Designing a Minibinder for a Bacterial Nucleotidyltransferase Domain-Containing Protein

The target is a nucleotidyltransferase domain-containing protein from bacteria.

Target sequence: MSTSRTAQLQPIQRPPVDEALIQEIVQRIVSAFHPRRIILFGSRARGVHKAESDVDLFVEMESDLHPIKRRTQIPRLFHRQWWSMDLVVKTPEEVARERNSLVSLVPQIEREGRVLHERSGGCPSGQRSHDSPRETT

Starting binder sequence: SFKPLYKEFEKQFESAFKTYKKTKDKDLLYFLLDYGYSLLNNGGIYEYYEENREQIEDLYKKIDEIEEELDKN

Nothing here has been tested at the bench: all structures and all effects on binding are computed.

What happens if we make L33I in the binder's second helix?

Prediction: The design is expected to bind worse. L33 rests against the target's T72, whereas with isoleucine the complex cannot be modelled reliably. Isoleucine branches closer to the backbone, which may fit this spot less well. The starting sequence remains the working design.

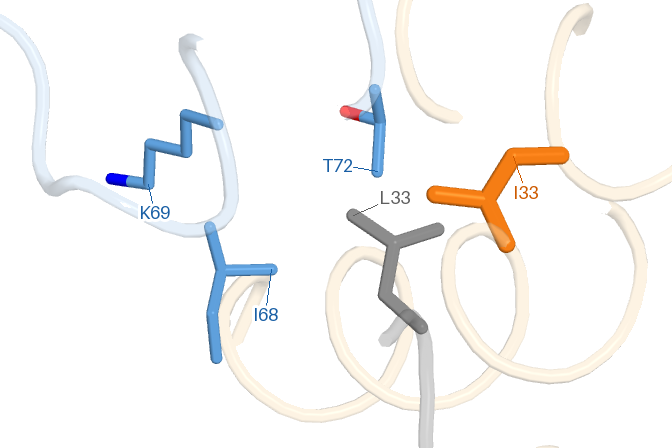
L33I beside target I68, K69 and T72, with the old side chain in gray, the new one in orange and target residues in blue. In every panel, a dashed line is a polar contact in that particular model; only those that persist from model to model count as bonds in the text.

How does Y30N, a turn earlier in the same helix, fare?

Prediction: A large loss is predicted. The tyrosine lies against target H66 and I68, and the asparagine design finds no dependable placement. A short amide probably cannot cover the surface that the ring does. We keep Y30.

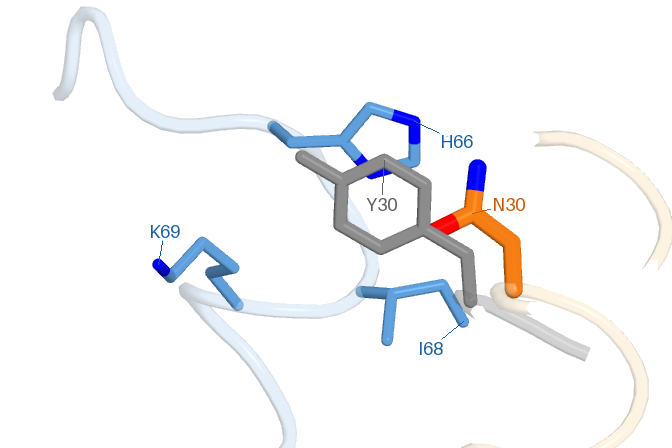
Y30N with target H66, I68 and K69.

What does Y46F, which removes a hydroxyl in the binder's third helix, do?

Prediction: It is predicted to be neutral. Tyrosine touches target R14 and W82, while phenylalanine touches Q81 and W82. Either ring reaches the tryptophan, suggesting that the hydroxyl matters little here. With nothing gained, Y46 stays.

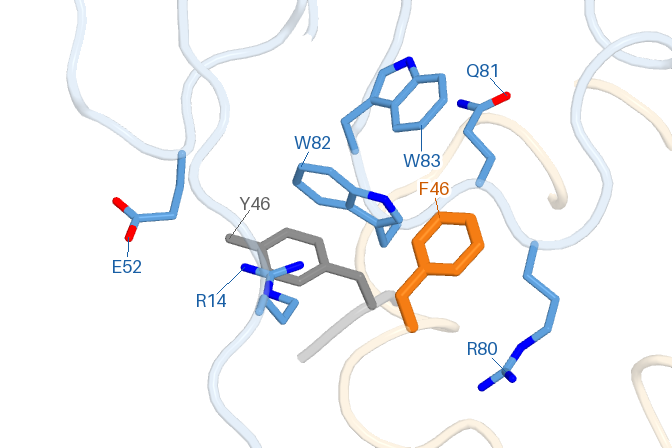
Y46F among target R14, Q81, W82 and W83.

What about N41P, in the loop between those two helices?

Prediction: The substitution is expected to hurt. N41 hydrogen-bonds to target Q81 and pairs backbone to backbone with M85. Proline, which has no backbone NH to donate, only grazes Q81. Binder N42 gains a backbone hydrogen bond to target S84, and binder L33 reaches target I68, but binder Y46 comes away from target R14 and W82. The loop may be shifting its neighbors out of place, and we retain N41.

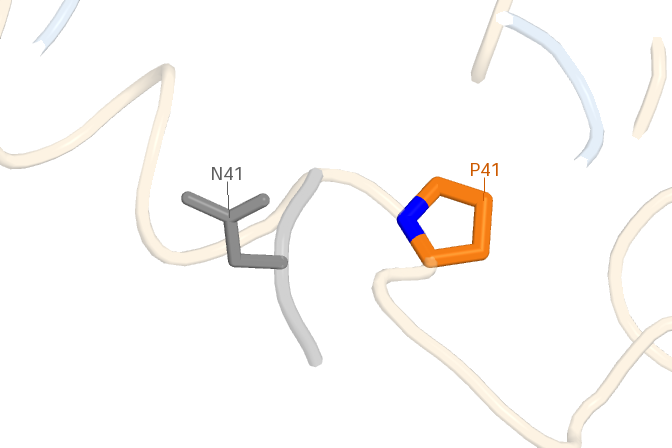
N41P, with the old binder laid onto the new pose and no target residue near enough to draw.

And how does N41Y compare with the working design?

Prediction: It is predicted to bind worse. The tyrosine leans on target P75 and hydrogen-bonds to the backbone of P75 and F78, but the bonds to Q81 and M85 are gone, and binder Y49 leaves target R80. Both replacements give up the link to M85, which suggests that it is worth more than their new contacts. Asparagine stays.

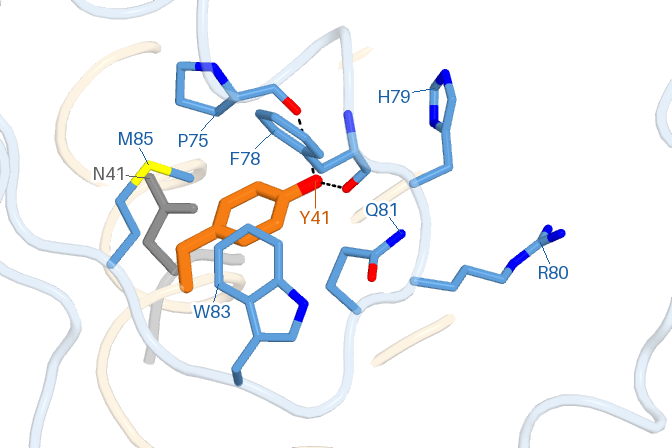
N41Y near target P75, F78, Q81 and M85.

What follows from Y37W, in the second helix?

Prediction: A large gain is predicted. Tryptophan lies across the same target residues as tyrosine, T72, P75 and R76, though without the hydrogen bond to R76. Its broader ring plausibly covers this helical patch more fully. Farther off, binder E47 gains a backbone-to-backbone hydrogen bond with target I12, and binder Y48 settles against target P11, so the whole binder may be seated better. Y37W enters the working design.

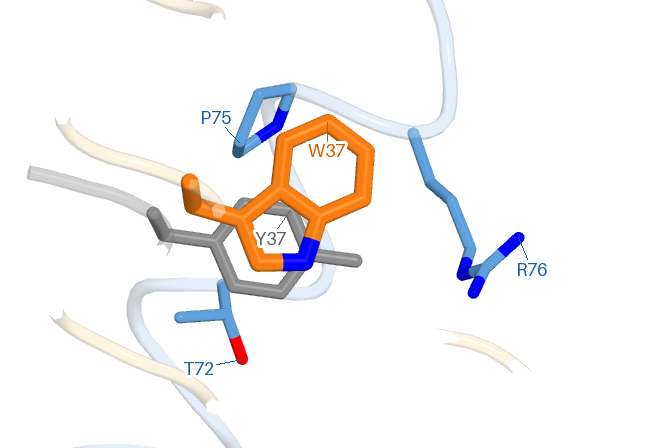
Y37W against target T72, P75 and R76.

Does Q55E, which adds a negative charge to the third helix, change anything?

Prediction: The design performs about the same in silico. Neither side chain keeps up a contact with the target, so the charge has no evident partner. A backbone hydrogen bond from binder G43 to target R14 disappears at no apparent cost. We leave Q55 as it is.

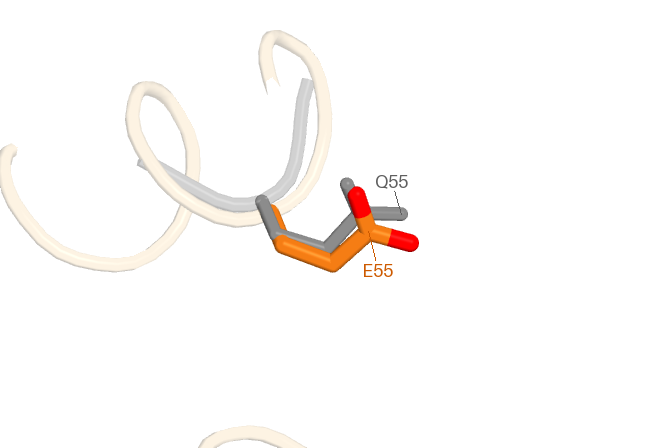
Q55E, with no target residue close enough to be shown.

What is the effect of E47L, earlier in that helix?

Prediction: It is predicted to be deleterious. E47 lies along target R14, forms a salt bridge with it and bonds through its backbone to I12. Leucine retains only the packing on R14. Binder N41 also loses its bond to target Q81, and binder Y46 parts from target R14 and P15. Hydrophobic contact alone seems a poor substitute, so E47 remains.

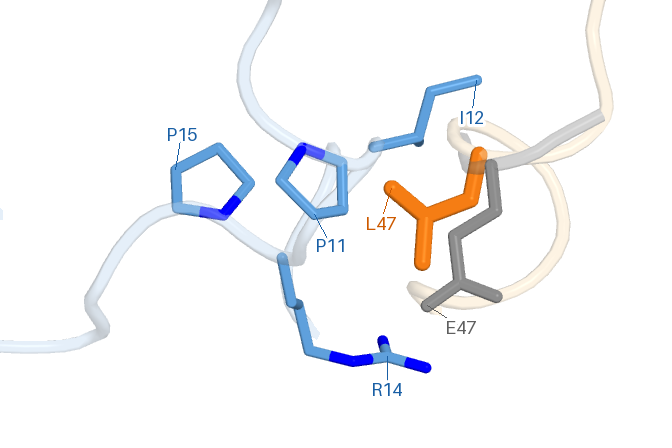
E47L beside target P11, I12, R14 and P15.

Back in the second helix, how does Y30R do?

Prediction: It is expected to bind much worse. In place of the ring's contact with target H66 and I68, we get a complex too uncertain to interpret. Arginine has length but is flexible and charged, and may be a poor stand-in for an aromatic ring. Y30 is kept.

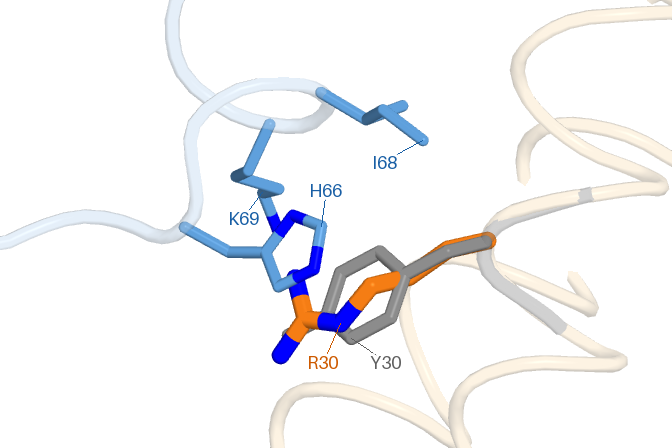
Y30R laid onto the earlier design's pose, with target H66, I68 and K69.

What if we shorten the acid at binder position 47 with E47D?

Prediction: The design underperforms in silico. Aspartate preserves the salt bridge to target R14, but neither the packing against it nor the backbone bond to I12. Binder N41 loses its backbone pairing with target M85, and binder Y48 lifts off target P11. Taken with the leucine result, this suggests that the position needs both reach and polarity. We stay with glutamate.

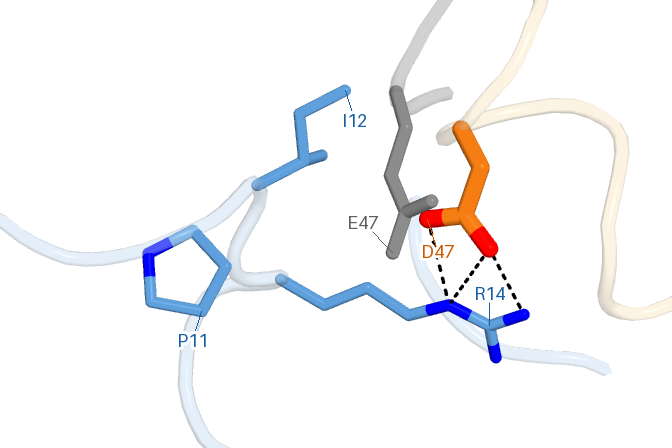
E47D near target P11, I12 and R14.

How about E67L, toward the end of the third helix?

Prediction: This is predicted to be strongly deleterious. E67 forms a salt bridge with target R76, which leucine cannot do, and the new design has no trustworthy docked position. The charge pair may help hold this end of the helix down. E67 stays.

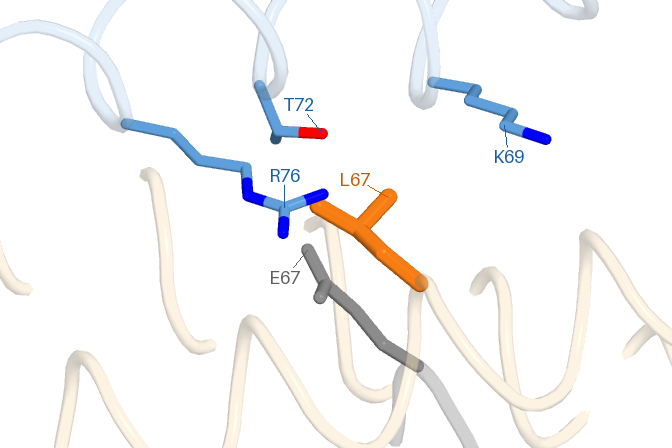
E67L with target K69, T72 and R76.

What does L33Y do in the second helix?

Prediction: It is expected to hurt badly. Leucine's contact with target T72 gives way to an unreliable model of the complex. Since both isoleucine and tyrosine fall short, the site probably selects for leucine's particular size and shape, and we keep it.

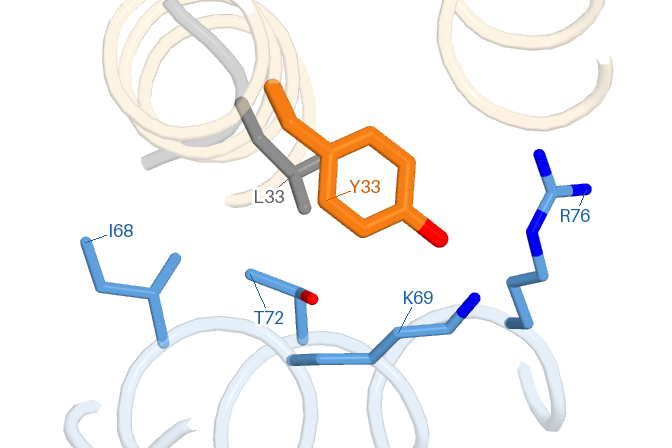
L33Y among target I68, K69, T72 and R76.

What comes of D64N, which turns an acid in the third helix into an amide?

Prediction: No real change in binding is expected. The aspartate's salt bridge with target R76 becomes a hydrogen bond to the same residue, while binder E47 loses its salt bridge to target R14. A neutral polar partner for R76 appears sufficient at this position. The working design retains D64.

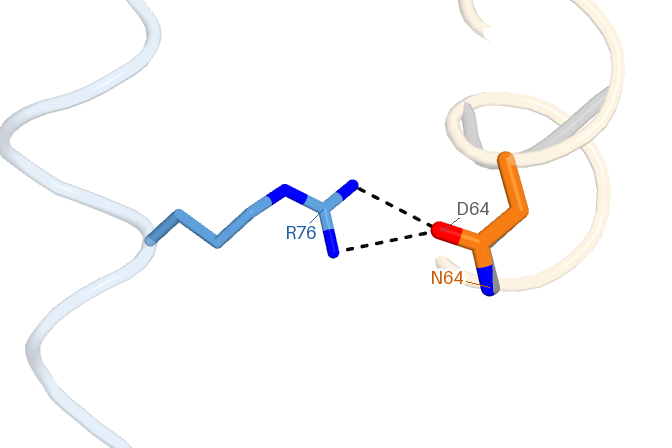
D64N next to target R76.

How does the binder respond to Y30Q?

Prediction: It underperforms by a wide margin in silico. Where tyrosine covers target H66 and I68, glutamine leaves the binder without a well-defined position. Asparagine, arginine and glutamine all point to a need for the ring, although no other aromatic residue is tested here. Y30 stays.

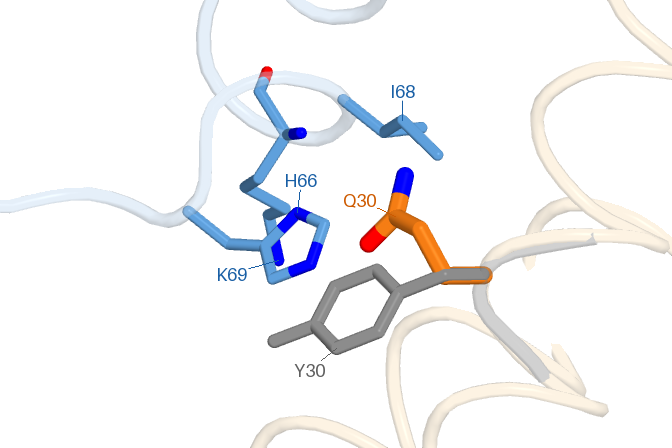
Y30Q placed on the earlier design's pose, with target H66, I68 and K69.

What about W37Q, two turns along the same helix?

Prediction: The design is predicted to bind worse. Glutamine still touches target T72 and P75 but no longer lies against R76. Binder E67 picks up a salt bridge to target K69, and binder N41 loses its bond to target Q81. Tryptophan leads both tyrosine and glutamine, consistent with a patch that rewards a broad, flat side chain. It is kept.

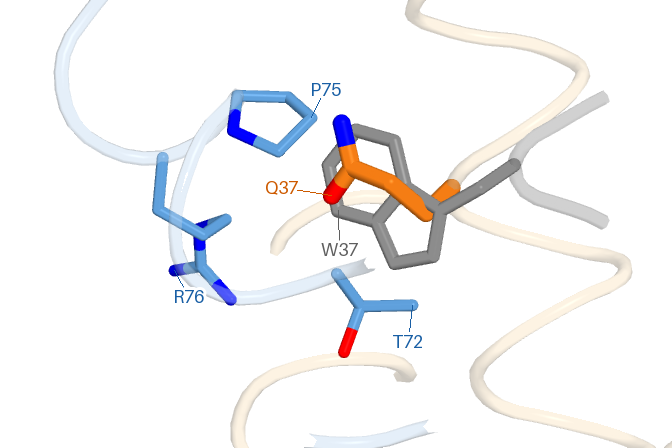
W37Q against target T72, P75 and R76.

What happens with G43P, near the start of the third helix?

Prediction: It is predicted to be beneficial. Glycine offers only backbone hydrogen bonds, to target R14 and S84, whereas the proline ring nestles against R14, W82 and W83. Binder N41 adjusts, giving up target Q81, resting on S84 and trading its backbone pairing with M85 for another hydrogen bond to that residue's backbone. Proline probably adds nonpolar contact while stiffening the beginning of the helix. G43P joins Y37W in the working design.

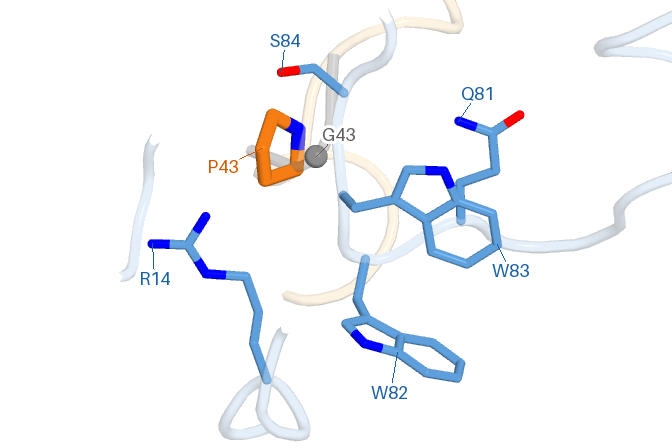
G43P among target R14, Q81, W82, W83 and S84.

And G44S, right next door?

Prediction: The substitution is predicted to be neutral. G44 has no lasting contact with the target, and serine merely brushes target R14, apparently too lightly to matter. Glycine remains.

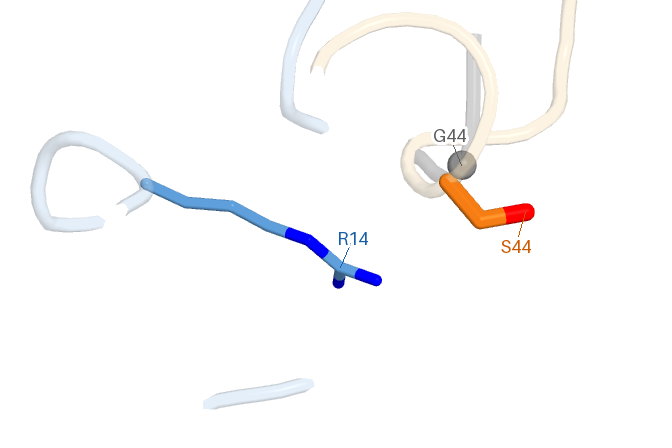
G44S near target R14.

What does D64I do farther down that helix?

Prediction: It is expected to bind far worse. Isoleucine cannot reproduce the salt bridge to target R76, and no convincing complex emerges. Because asparagine is tolerated, the likely problem is lost hydrogen bonding or added branched bulk, rather than lost charge alone. We keep D64.

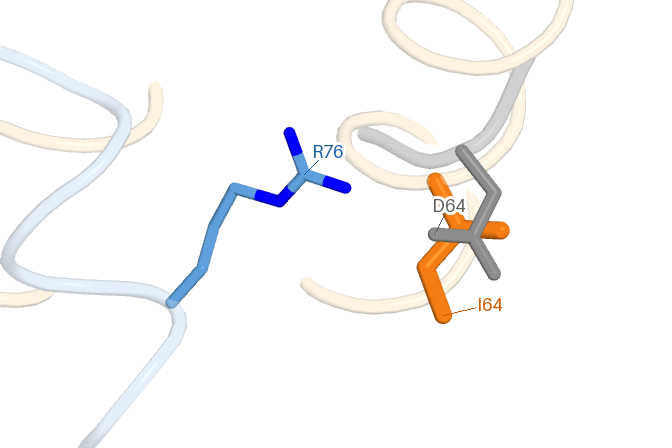
D64I beside target R76.

How does E67Y, one turn later, compare?

Prediction: It brings a large predicted loss. Tyrosine replaces the salt bridge to target R76 with packing against it, and hydrogen-bonds to the side chain and backbone of T72. Binder Y60 also reaches target H79, but binder Y46 and E47 both lose hold of target I12. As with leucine, the missing charge pair may be responsible, and new contacts do not make up for it. E67 stays.

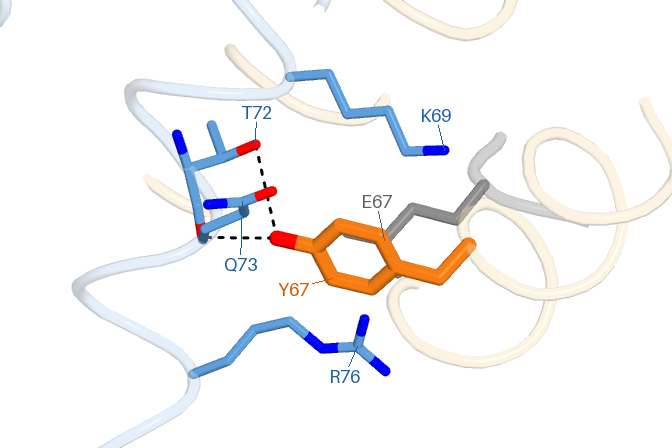
E67Y with target K69, T72, Q73 and R76.

The best design overall is Y37W/G43P, which is predicted to bind much better than the starting sequence and has a confidently modelled interface.

Final binder sequence: SFKPLYKEFEKQFESAFKTYKKTKDKDLLYFLLDYGWSLLNNPGIYEYYEENREQIEDLYKKIDEIEEELDKN

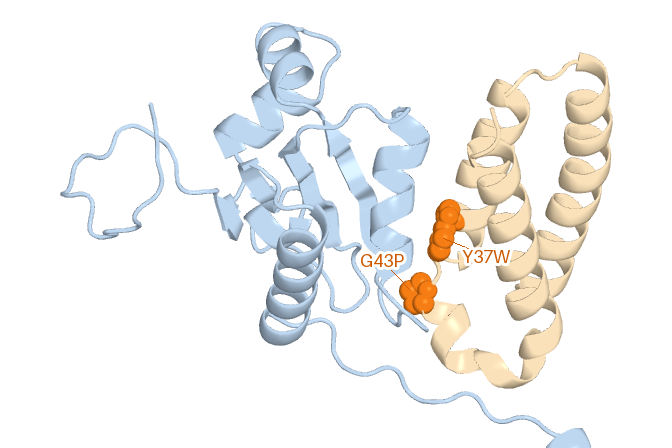
The whole final complex, with the target in pale blue, the binder in pale orange and the side chains that differ from the start as orange spheres.

So what does this target want from a binder? On the binder's second helix, the predictions favor well-fitted packing: tyrosine at 30 against target H66 and I68, leucine at 33 against K69 and T72, and tryptophan at 37 across T72, P75 and R76. Binder D34 adds a salt bridge to target R71, though it is never varied.

At the target's loops and strand, they favor asparagine at binder position 41 bonding to the backbone of M85, proline at 43 against R14, W82 and W83, an aromatic ring at 46 on W82, and glutamate at 47 engaging R14 and I12. Facing target R76, they favor aspartate or asparagine at 64 and glutamate at 67. The changes tried at binder positions 44 and 55 make little difference.

The predictions argue against swapping the rings at 30 and 37 for amides, or the one at 30 for arginine. They also disfavor reshaping leucine 33, putting proline or tyrosine at 41, shortening glutamate 47, and replacing the acids at 47, 64 or 67 with hydrophobic side chains.